A protein surface that mixes exposed hydrophobic side chains with charged groups and open stretches of backbone poses a double problem: a binder must cover the greasy parts while giving a partner to each polar group it takes away from water. The ribosomal silencing factor RsfS from Bacillota presents such a surface, made of strands, helices and loops, and the binder here is a nanobody. The structures are predicted, and each verdict on binding is computed from them rather than measured.

The target sequence is: MRRREGKSSRHEPGEEGTRLTELEVAIRAAQAAEGKKAERVVILDMRPLTVVTDYFVICSGQSMPQVRAIARGIEEALEKDGVRLRRREGDDRSSWILLDFGGVVVHVFHHAEREYYDLERLWADAPRVEWSPVST

The starting nanobody is: EVQLVESGGGLVQPGRSLTLSCAASGFTFSTYLMGWYRQAPGKQRELVAAITRGGSHIIDSVRGRFTISRDNAKNSIYLQMNSLRPEDTALYYCARFNPYVVKADYVEYWGQGTQVTVSS

Structure prediction before any mutation:
């Protein structure tokens, strides 16, 4: 006789403490970036390629102050949704800030640094996620 | 234990070709972001190329001359270097990167390097 672990403990919508899925976290991060006027906000589905994380969110700003504002805006938006930042790479002077939320990793670039590293070409095999800039 | 072993460096004349190899062991090779850095005398290490399971990136200064590839069955990555120039002279390092970041400060493991010298 084989014992099967249950996976049916999902919470009903509209009740207490419903956790966001990793896709929902990625979309909210992308929407927050758009709200700060980030350029070329894309979501990559990393699940077929790695077990380290589920999604990349990649975006850029035209100036260092904008890069900082985008990164802070994303962090604040996700914190309000109960999603804790696990790790941050980069500081106020960085042209590439990485925000690790576990299942979602956000890359906020200065636009020139984005072209140099070209993560989208490096991860060309990752499916793009379609998403709406407006949360409705 | 993670090990990265480079080979294929040497002294060559301008315009010639070399293939660098990096044999990896001690980890599940096929899932990692891998690549090549180089360090010319008196300079900082610079990214040359990186590769994933399904994509690759080569810096603009060597695009069209260098190609990166991988062979998961041999746990190896390669750097094909064509039309070599004196400015390509450097110590070339194999690297296993942090899964998120290709910056040198976040390289998890470095090889010992293989010297490439391009000189007439």
């Amino acid at each position: 006789m084989r014992r099967r672990e249950g996976k049916s403990s999902r919470h009903e919508p509209g009740e207490e403490g419903t956790r966001l899925t990793e896709l929902e976290v990625a979309i909210r991060a992308a929407q927050a970036a758009e709200g700060k006027k980030a350029e070329r906000v894309v979501i990559l589905d990393m699940r077929p390629l790695t077990v380290v994380t589920d999604y990349f969110v990649i975006c850029s700003g035209q100036s260092m102050p904008q890069v900082r504002a985008i990164a802070r805006g994303i962090e604040e938006a996700l914190e309000k949704d109960g999603v804790r930042l696990r790790r941050r790479e980069g500081d106020d002077r960085s042209s590439w800030i990485l925000l690790d939320f576990g299942g979602v990793v956000v890359h906020v670039f200065h636009h020139a640094e984005r072209e140099y590293y070209d993560l989208e070409r490096l991860w060309a095999d990752a499916p793009r996620v379609e998403w709406s800039p407006v949360s409705t | 234990e993670v090990q990265l072993v480079e080979s294929g460096g040497g002294l060559v004349q301008p315009g010639r070709s070399l293939t660098l190899s990096c044999a990896a062991s001690g980890f599940t090779f096929s899932t990692y972001l891998m690549g090549w850095y180089r360090q010319a005398p008196g300079k900082q290490r610079e990214l040359v190329a990186a590769i994933t399971r399904g994509g690759s990136h080569i810096i603009d200064s060597v695009r069209g001359r260098f190609t990166i590839s991988r062979d998961n069955a041999k746990n190896s990555i390669y750097l094909q270097m064509n039309s070599l120039r004196p400015e390509d002279t450097a110590l070339y390092y194999c690297a296993r990167f942090n899964p998120y970041v290709v910056k040198a400060d976040y390289v998890e493991y470095w090889g010992q390097g293989t010297q490439v010298t391009v000189s007439s």

Numbering runs sequentially along each chain and follows no antibody scheme. At the start, the nanobody's CDR2 loop lies against target residues L49, Y116, Y117, L122 and W123, while its CDR3 loop covers a patch that includes target V52, F56, W96 and L98. Each design makes one substitution in the baseline, the best nanobody so far, and is compared with it.

We begin with F to I at position 29, in CDR1, where the phenylalanine has no lasting contact with the target. Probably, by the prediction, this leaves the nanobody binding more tightly. The isoleucine makes no lasting contact either, but backbone hydrogen bonds appear in CDR2, from binder G54 to target A124 and D125 and from binder G55 to target L122. The effect may be indirect, through the way the loops settle. This design becomes the baseline.

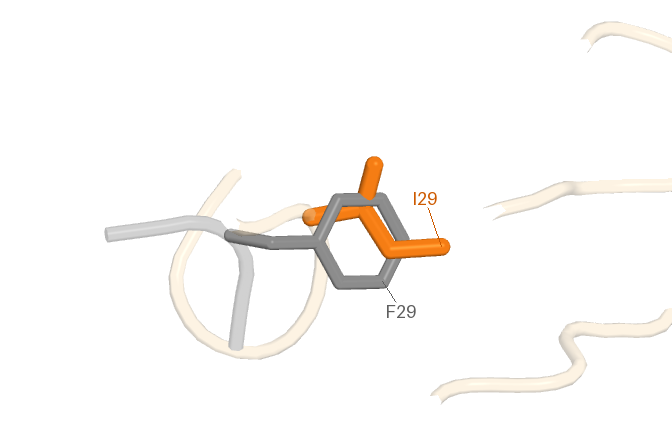
F to I at position 29, with the old side chain gray and the new orange; target residues, blue in these close-ups, are too distant to appear here. In every panel, a dashed line is a polar contact in that particular model; the description keeps to bonds found in a majority of the models.

Next comes Y to F at position 106, in CDR3. The tyrosine rests against target E89 and forms a hydrogen bond with it. The bottom line is much poorer predicted binding. The variant cannot be placed on the target with confidence, so its contacts are unknown. Since phenylalanine lacks only the hydroxyl, losing the bond to E89 is a plausible cause. Y106 stays.

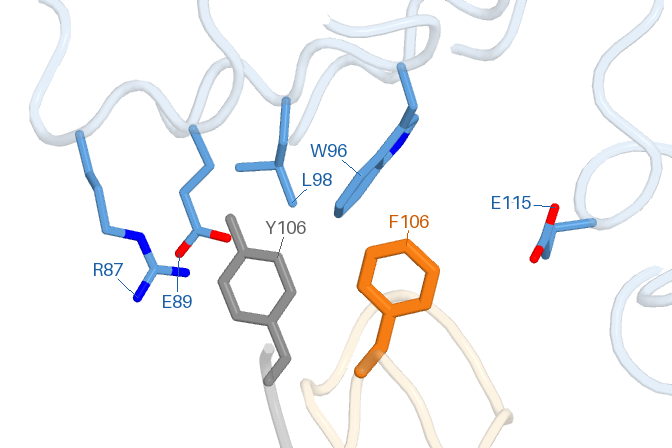
Y to F at position 106, beside target R87, E89, W96 and L98.

Also in CDR3, consider F to S at position 97, where the ring has no stable contact with the target. It would seem that this leaves predicted affinity higher. The serine likewise stays out of the interface, while binder Y106 comes to lie against target W96 and binder V102 leaves it. A smaller residue may let CDR3 sit differently, although the contacts do not show why that helps. S97 joins I29 in the baseline.

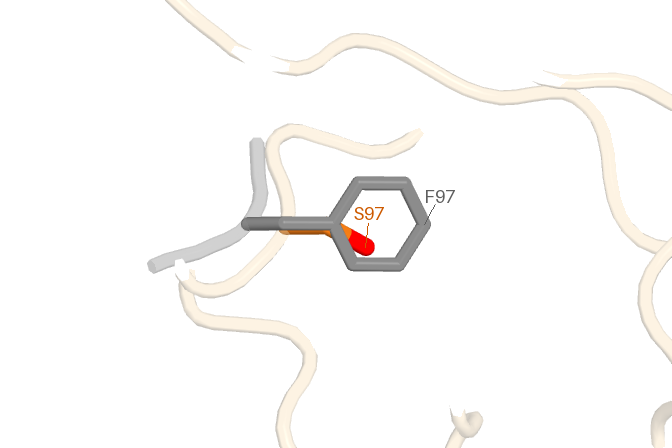
F to S at position 97, with no target residue near enough to draw.

In CDR2, S to Y at position 56 replaces a serine that only grazes target R121 and L122. The nanobody probably binds less tightly, as modelled, and the serine is kept. For all its size, the tyrosine merely brushes the same residues, and binder H57 loses a hydrogen bond to the backbone of target Y117. The ring appears to disturb its neighbour without finding a surface of its own.

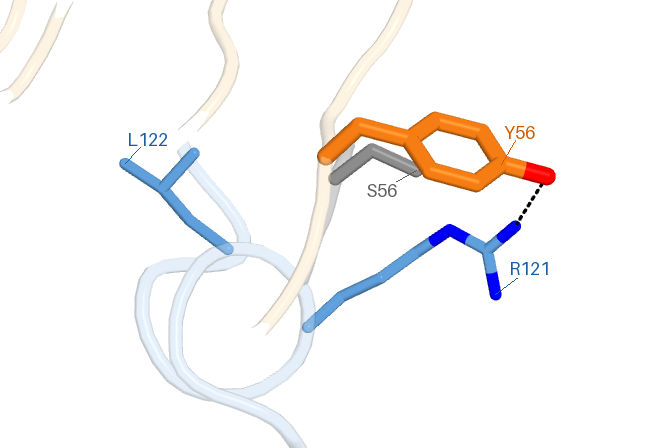
S to Y at position 56, beside target R121 and L122.

Take K to Y at position 103, in CDR3, where the lysine lies along target Y117. The net result is predicted binding that is essentially unaffected. The tyrosine keeps that contact, reaches target W96 and forms a hydrogen bond with target E113, while binder Y106 gains one with target E89. These additions may only offset the loss of a positive charge near E113. The baseline retains lysine.

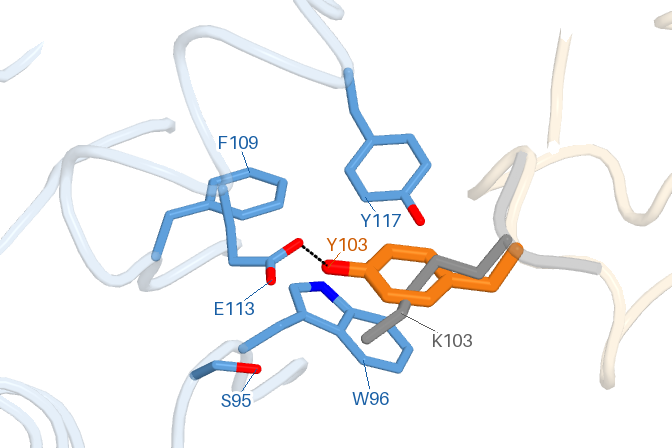
K to Y at position 103, among target W96, F109, E113 and Y117.

The next design carries R to Y at position 53, in CDR2, where the arginine leans on target L49. Computed affinity seems to end up far lower, so the arginine remains. The tyrosine also leans on L49, and the contacts therefore do not explain the drop. Arginine's charge or flexibility could matter, but this substitution cannot distinguish them.

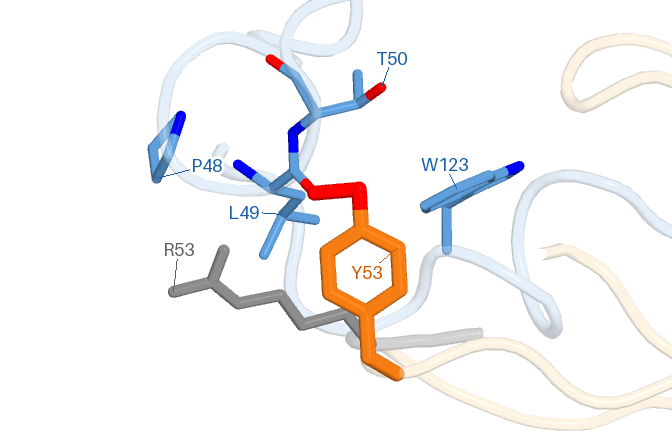
R to Y at position 53, near target P48, L49, T50 and W123.

Further along CDR2 is G to I at position 55. The glycine's backbone forms a hydrogen bond with the backbone of target L122. In all likelihood, the prediction says, the nanobody binds far less tightly. No reliable arrangement of the complex emerges. Glycine can adopt backbone angles that are costly for other residues, especially those branched at the beta carbon, and this turn may need that freedom. The baseline is unchanged.

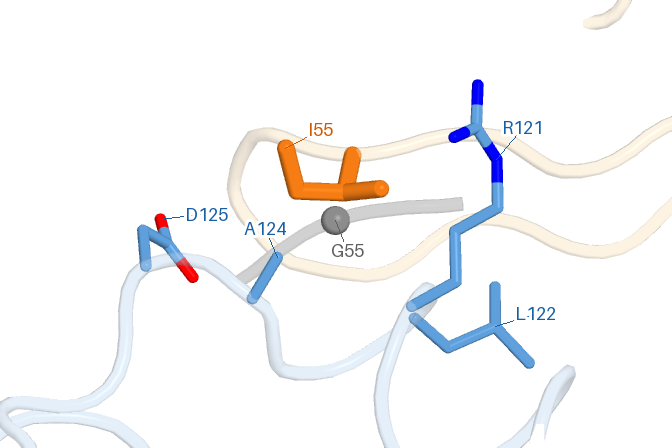
G to I at position 55, near target R121, L122, A124 and D125.

Now consider T to W at position 52, also in CDR2. The threonine nestles against target L122 and W123 and forms a hydrogen bond with the backbone of L122. The computed bottom line is much poorer binding, and T52 is retained. Where the variant would sit is uncertain. A reasonable inference is that an indole cannot fit the space or reproduce the bonding geometry of a small hydroxyl side chain.

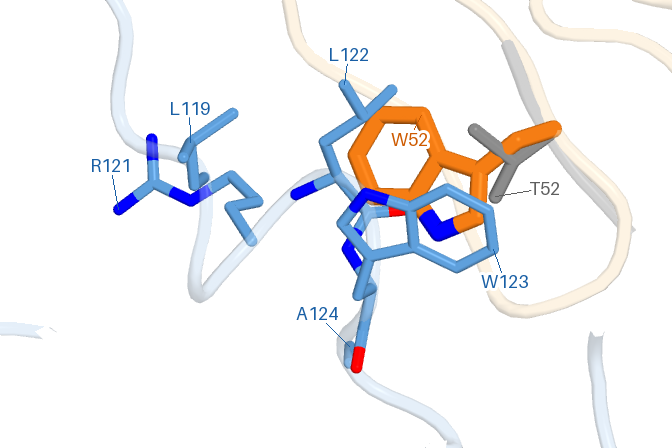
T to W at position 52, laid onto the baseline's pose beside target L119, R121, L122 and W123.

With G to F at position 55, an aromatic residue replaces the glycine that bonds to the backbone of target L122. This would appear to leave modelled affinity far lower, so the glycine stays. As with isoleucine, there is no trustworthy placement on the target. That two different shapes fare alike suggests that the difficulty lies in having a sizeable side chain here at all.

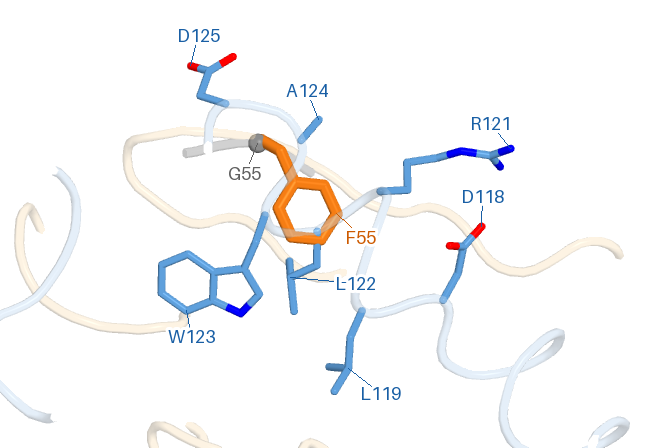
G to F at position 55, superimposed on the baseline's pose near target R121, L122, A124 and D125.

At the end of CDR2, I to L at position 59 exchanges a side chain that touches target Y116 for its isomer. Probably this leaves the nanobody binding much less tightly, according to the computation. Leucine still touches Y116, so the contacts offer no explanation. Isoleucine's branch lies closer to the backbone and generally suits an extended chain, which may matter here. I59 is kept.

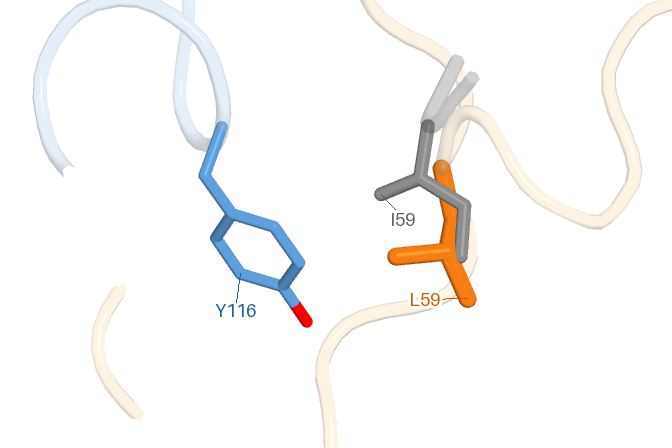
I to L at position 59, next to target Y116.

In the CDR2 turn, G to V at position 54 alters a residue whose backbone forms hydrogen bonds with the backbone of target A124 and D125. The upshot is much poorer predicted binding. Valine touches target L49 and W123, but those bonds disappear. Binder R53 gains a bond to the backbone of target P48, and binder H57 loses its bond to that of target Y117. The loop seems to shift, with new hydrophobic contact failing to repay the lost backbone pairing. G54 remains.

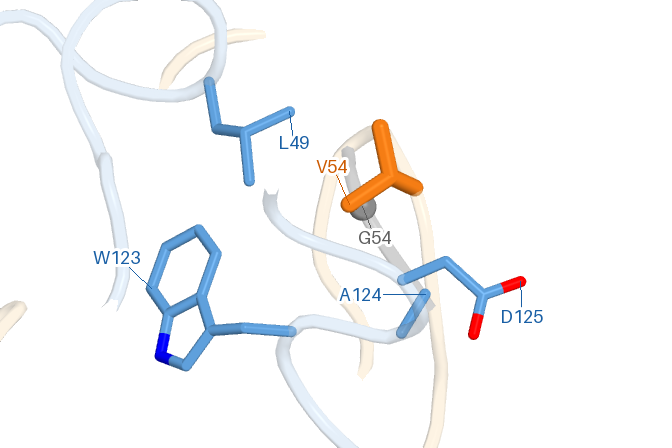
G to V at position 54, among target L49, W123, A124 and D125.

Back in CDR3, K to L at position 103 puts a purely hydrocarbon side chain where the lysine meets target Y117. It would seem that expected affinity is lower, and the substitution is set aside. Leucine touches both W96 and Y117 of the target, as tyrosine did. Unlike lysine or tyrosine, however, it has no polar tip to offer the nearby target E113, which may account for the difference.

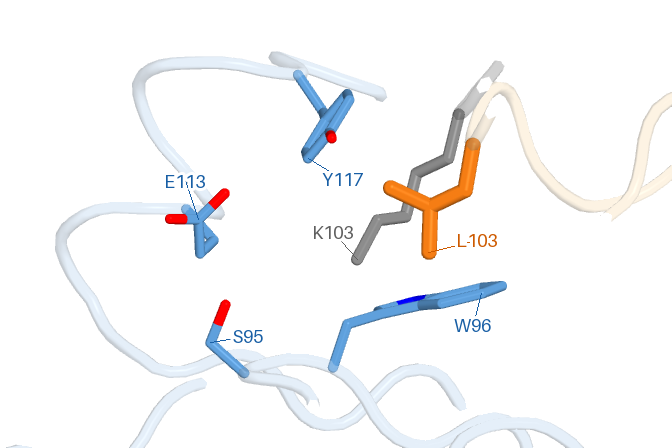
K to L at position 103, near target S95, W96, E113 and Y117.

The following design has I to F at position 59, where the isoleucine rests on target Y116. The modelled nanobody probably binds less tightly. The ring reaches both Y116 and Y117, but binder L47 and H57 lose their contact with target Y117, including the hydrogen bond from H57 to its backbone. Phenylalanine apparently displaces its neighbours, though its wider reach may be why it costs less than leucine. The baseline keeps isoleucine.

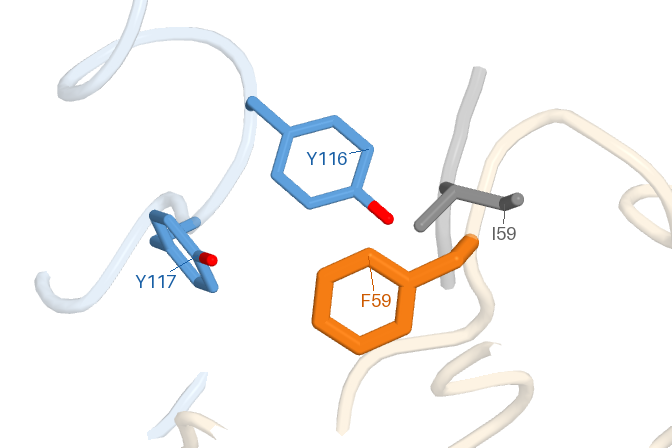
I to F at position 59, beside target Y116 and Y117.

In CDR3, V to I at position 101 adds one carbon to a side chain that sits against target W96. The bottom line is greatly improved predicted binding. Isoleucine keeps W96 and extends to target E89 and L98. Binder V102 returns to W96 in place of binder Y106, and the framework residue E46 gains a hydrogen bond to target Y116. The extra carbon likely fills space over the target's strands while preserving valine's branching. This design becomes the baseline.

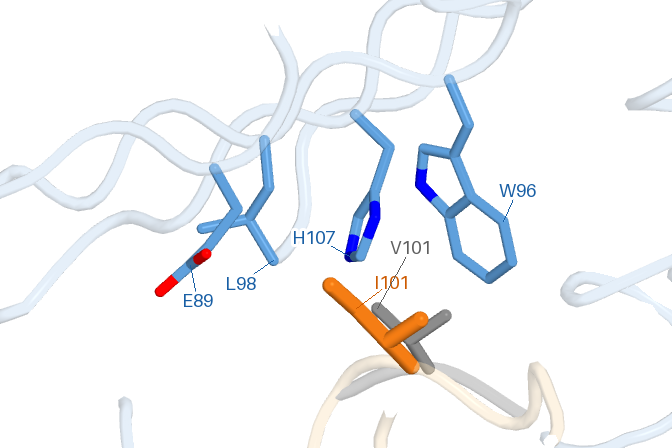
V to I at position 101, among target E89, W96, L98 and H107.

A charge reversal follows, K to D at position 103. In the present baseline the lysine lies against target W96 and Y117. Predicted affinity appears to come out far lower. Aspartate touches Y117 and forms a hydrogen bond with it, but gives up W96, which binder Y106 now contacts. Also lost are the bond from binder E46 to target Y116 and the contacts of binder L47 with target Y117 and binder I101 with target E89. Repulsion from target E113 would fit this result and the others at this position. K103 stays.

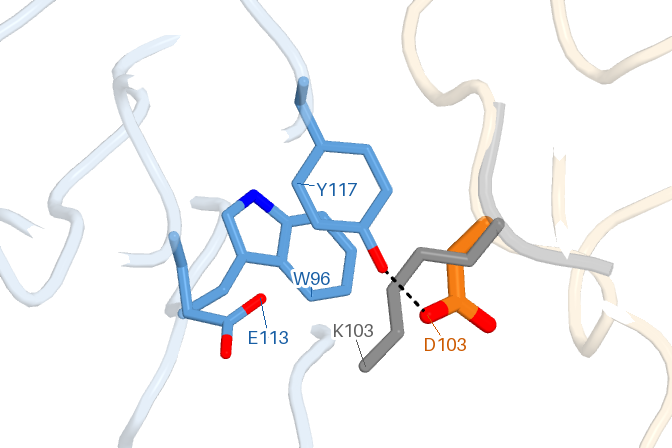
K to D at position 103, near target W96, E113 and Y117.

Returning to CDR2, T to N at position 52 offers another polar side chain where threonine touches target L122 and W123 and bonds to the L122 backbone. Most likely, as computed, the nanobody binds far less tightly. Asparagine keeps those interactions, yet binder A50 parts from L122, and binder G54 loses its backbone bonds to target A124 and D125. Together with the tryptophan result, this suggests that threonine's compact shape holds the loop in register. It is retained.

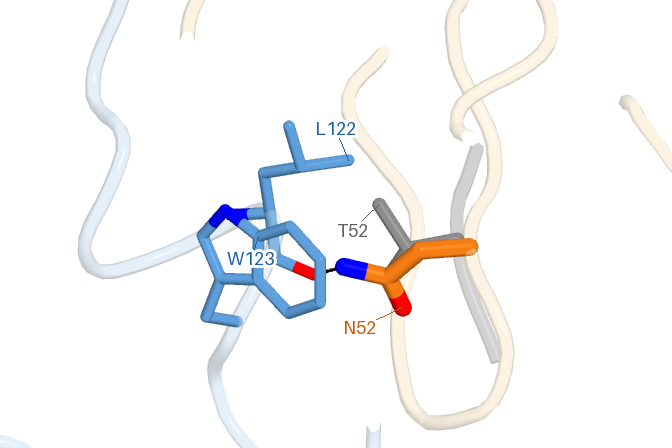
T to N at position 52, beside target L122 and W123.

Consider Y to F at position 100, in CDR3. The tyrosine sits among target V52, T53, F56, R87, L98 and V105, with a hydrogen bond to the backbone of V52. The net prediction is poorer binding. Phenylalanine preserves most of the packing but loses that bond and the contact with R87, and binder E46 no longer bonds to target Y116. The hydroxyl presumably anchors the ring in this largely hydrophobic pocket. Y100 remains.

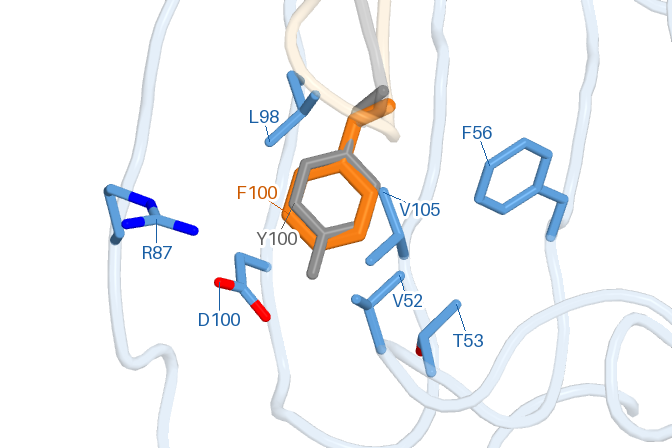
Y to F at position 100, among target V52, T53, F56, R87, L98 and V105.

With G to K at position 55, a flexible, charged residue takes the place of the glycine paired with the backbone of target L122. It would seem that this leaves predicted affinity far lower, and the baseline stands. The complex cannot be modelled with confidence. Nearby target R121 might repel lysine, but uncharged isoleucine and phenylalanine fare similarly, so a need for glycine's size or backbone freedom is the simpler inference.

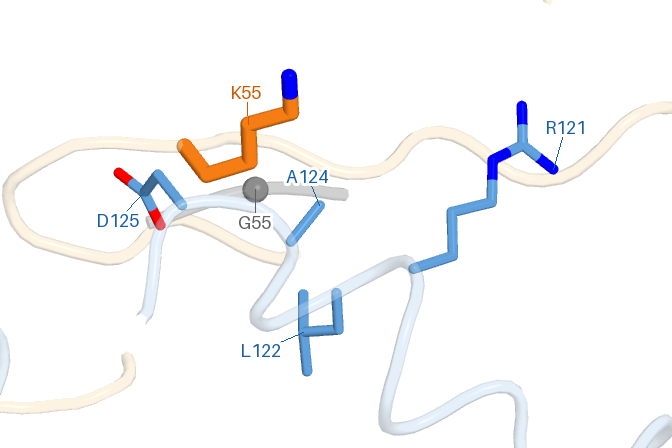
G to K at position 55, near target R121, L122, A124 and D125.

The best design overall combines F to I at position 29, F to S at position 97 and V to I at position 101. It is predicted to bind far better than the starting nanobody, and its interface is modelled with confidence.

Its sequence is: EVQLVESGGGLVQPGRSLTLSCAASGFTISTYLMGWYRQAPGKQRELVAAITRGGSHIIDSVRGRFTISRDNAKNSIYLQMNSLRPEDTALYYCARSNPYIVKADYVEYWGQGTQVTVSS

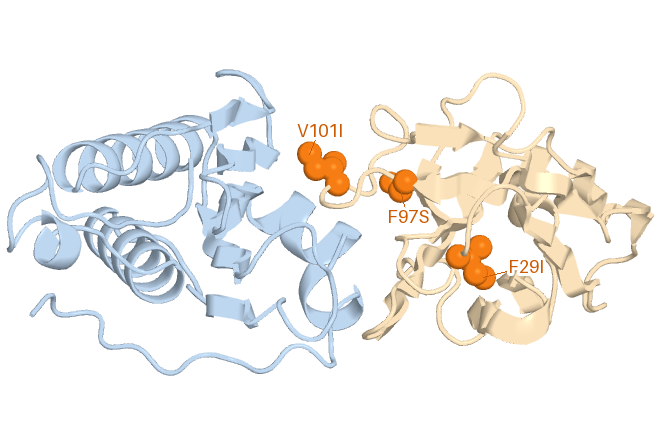
The whole final complex, with the target pale blue, the nanobody pale orange and the substituted side chains I29, S97 and I101 as orange spheres.

The predictions favor a binder that pairs with the target's backbone in one region and fits its hydrophobic side chains in another. Along the target stretch from L122 to D125, they favor a compact CDR2, with threonine at 52 and glycines at 54 and 55 supplying hydrogen bonds. Around this turn, they prefer arginine at 53 against target L49, a small serine at 56, and isoleucine at 59 against target Y116, leaving binder H57 undisturbed beside target Y117.

In CDR3, they favor tyrosines with their hydroxyls intact at 100 and 106, isoleucine at 101 over target W96 and L98, and a long side chain with a polar tip at 103, either lysine or tyrosine. Outside the interface, isoleucine at 29 and serine at 97 are each preferred to phenylalanine. The changes to avoid are added bulk in the CDR2 turn, a different shape at 59, and an acidic or purely hydrocarbon residue at 103. On this target, an extra contact is not expected to help when it comes at the price of an existing hydrogen bond to the backbone.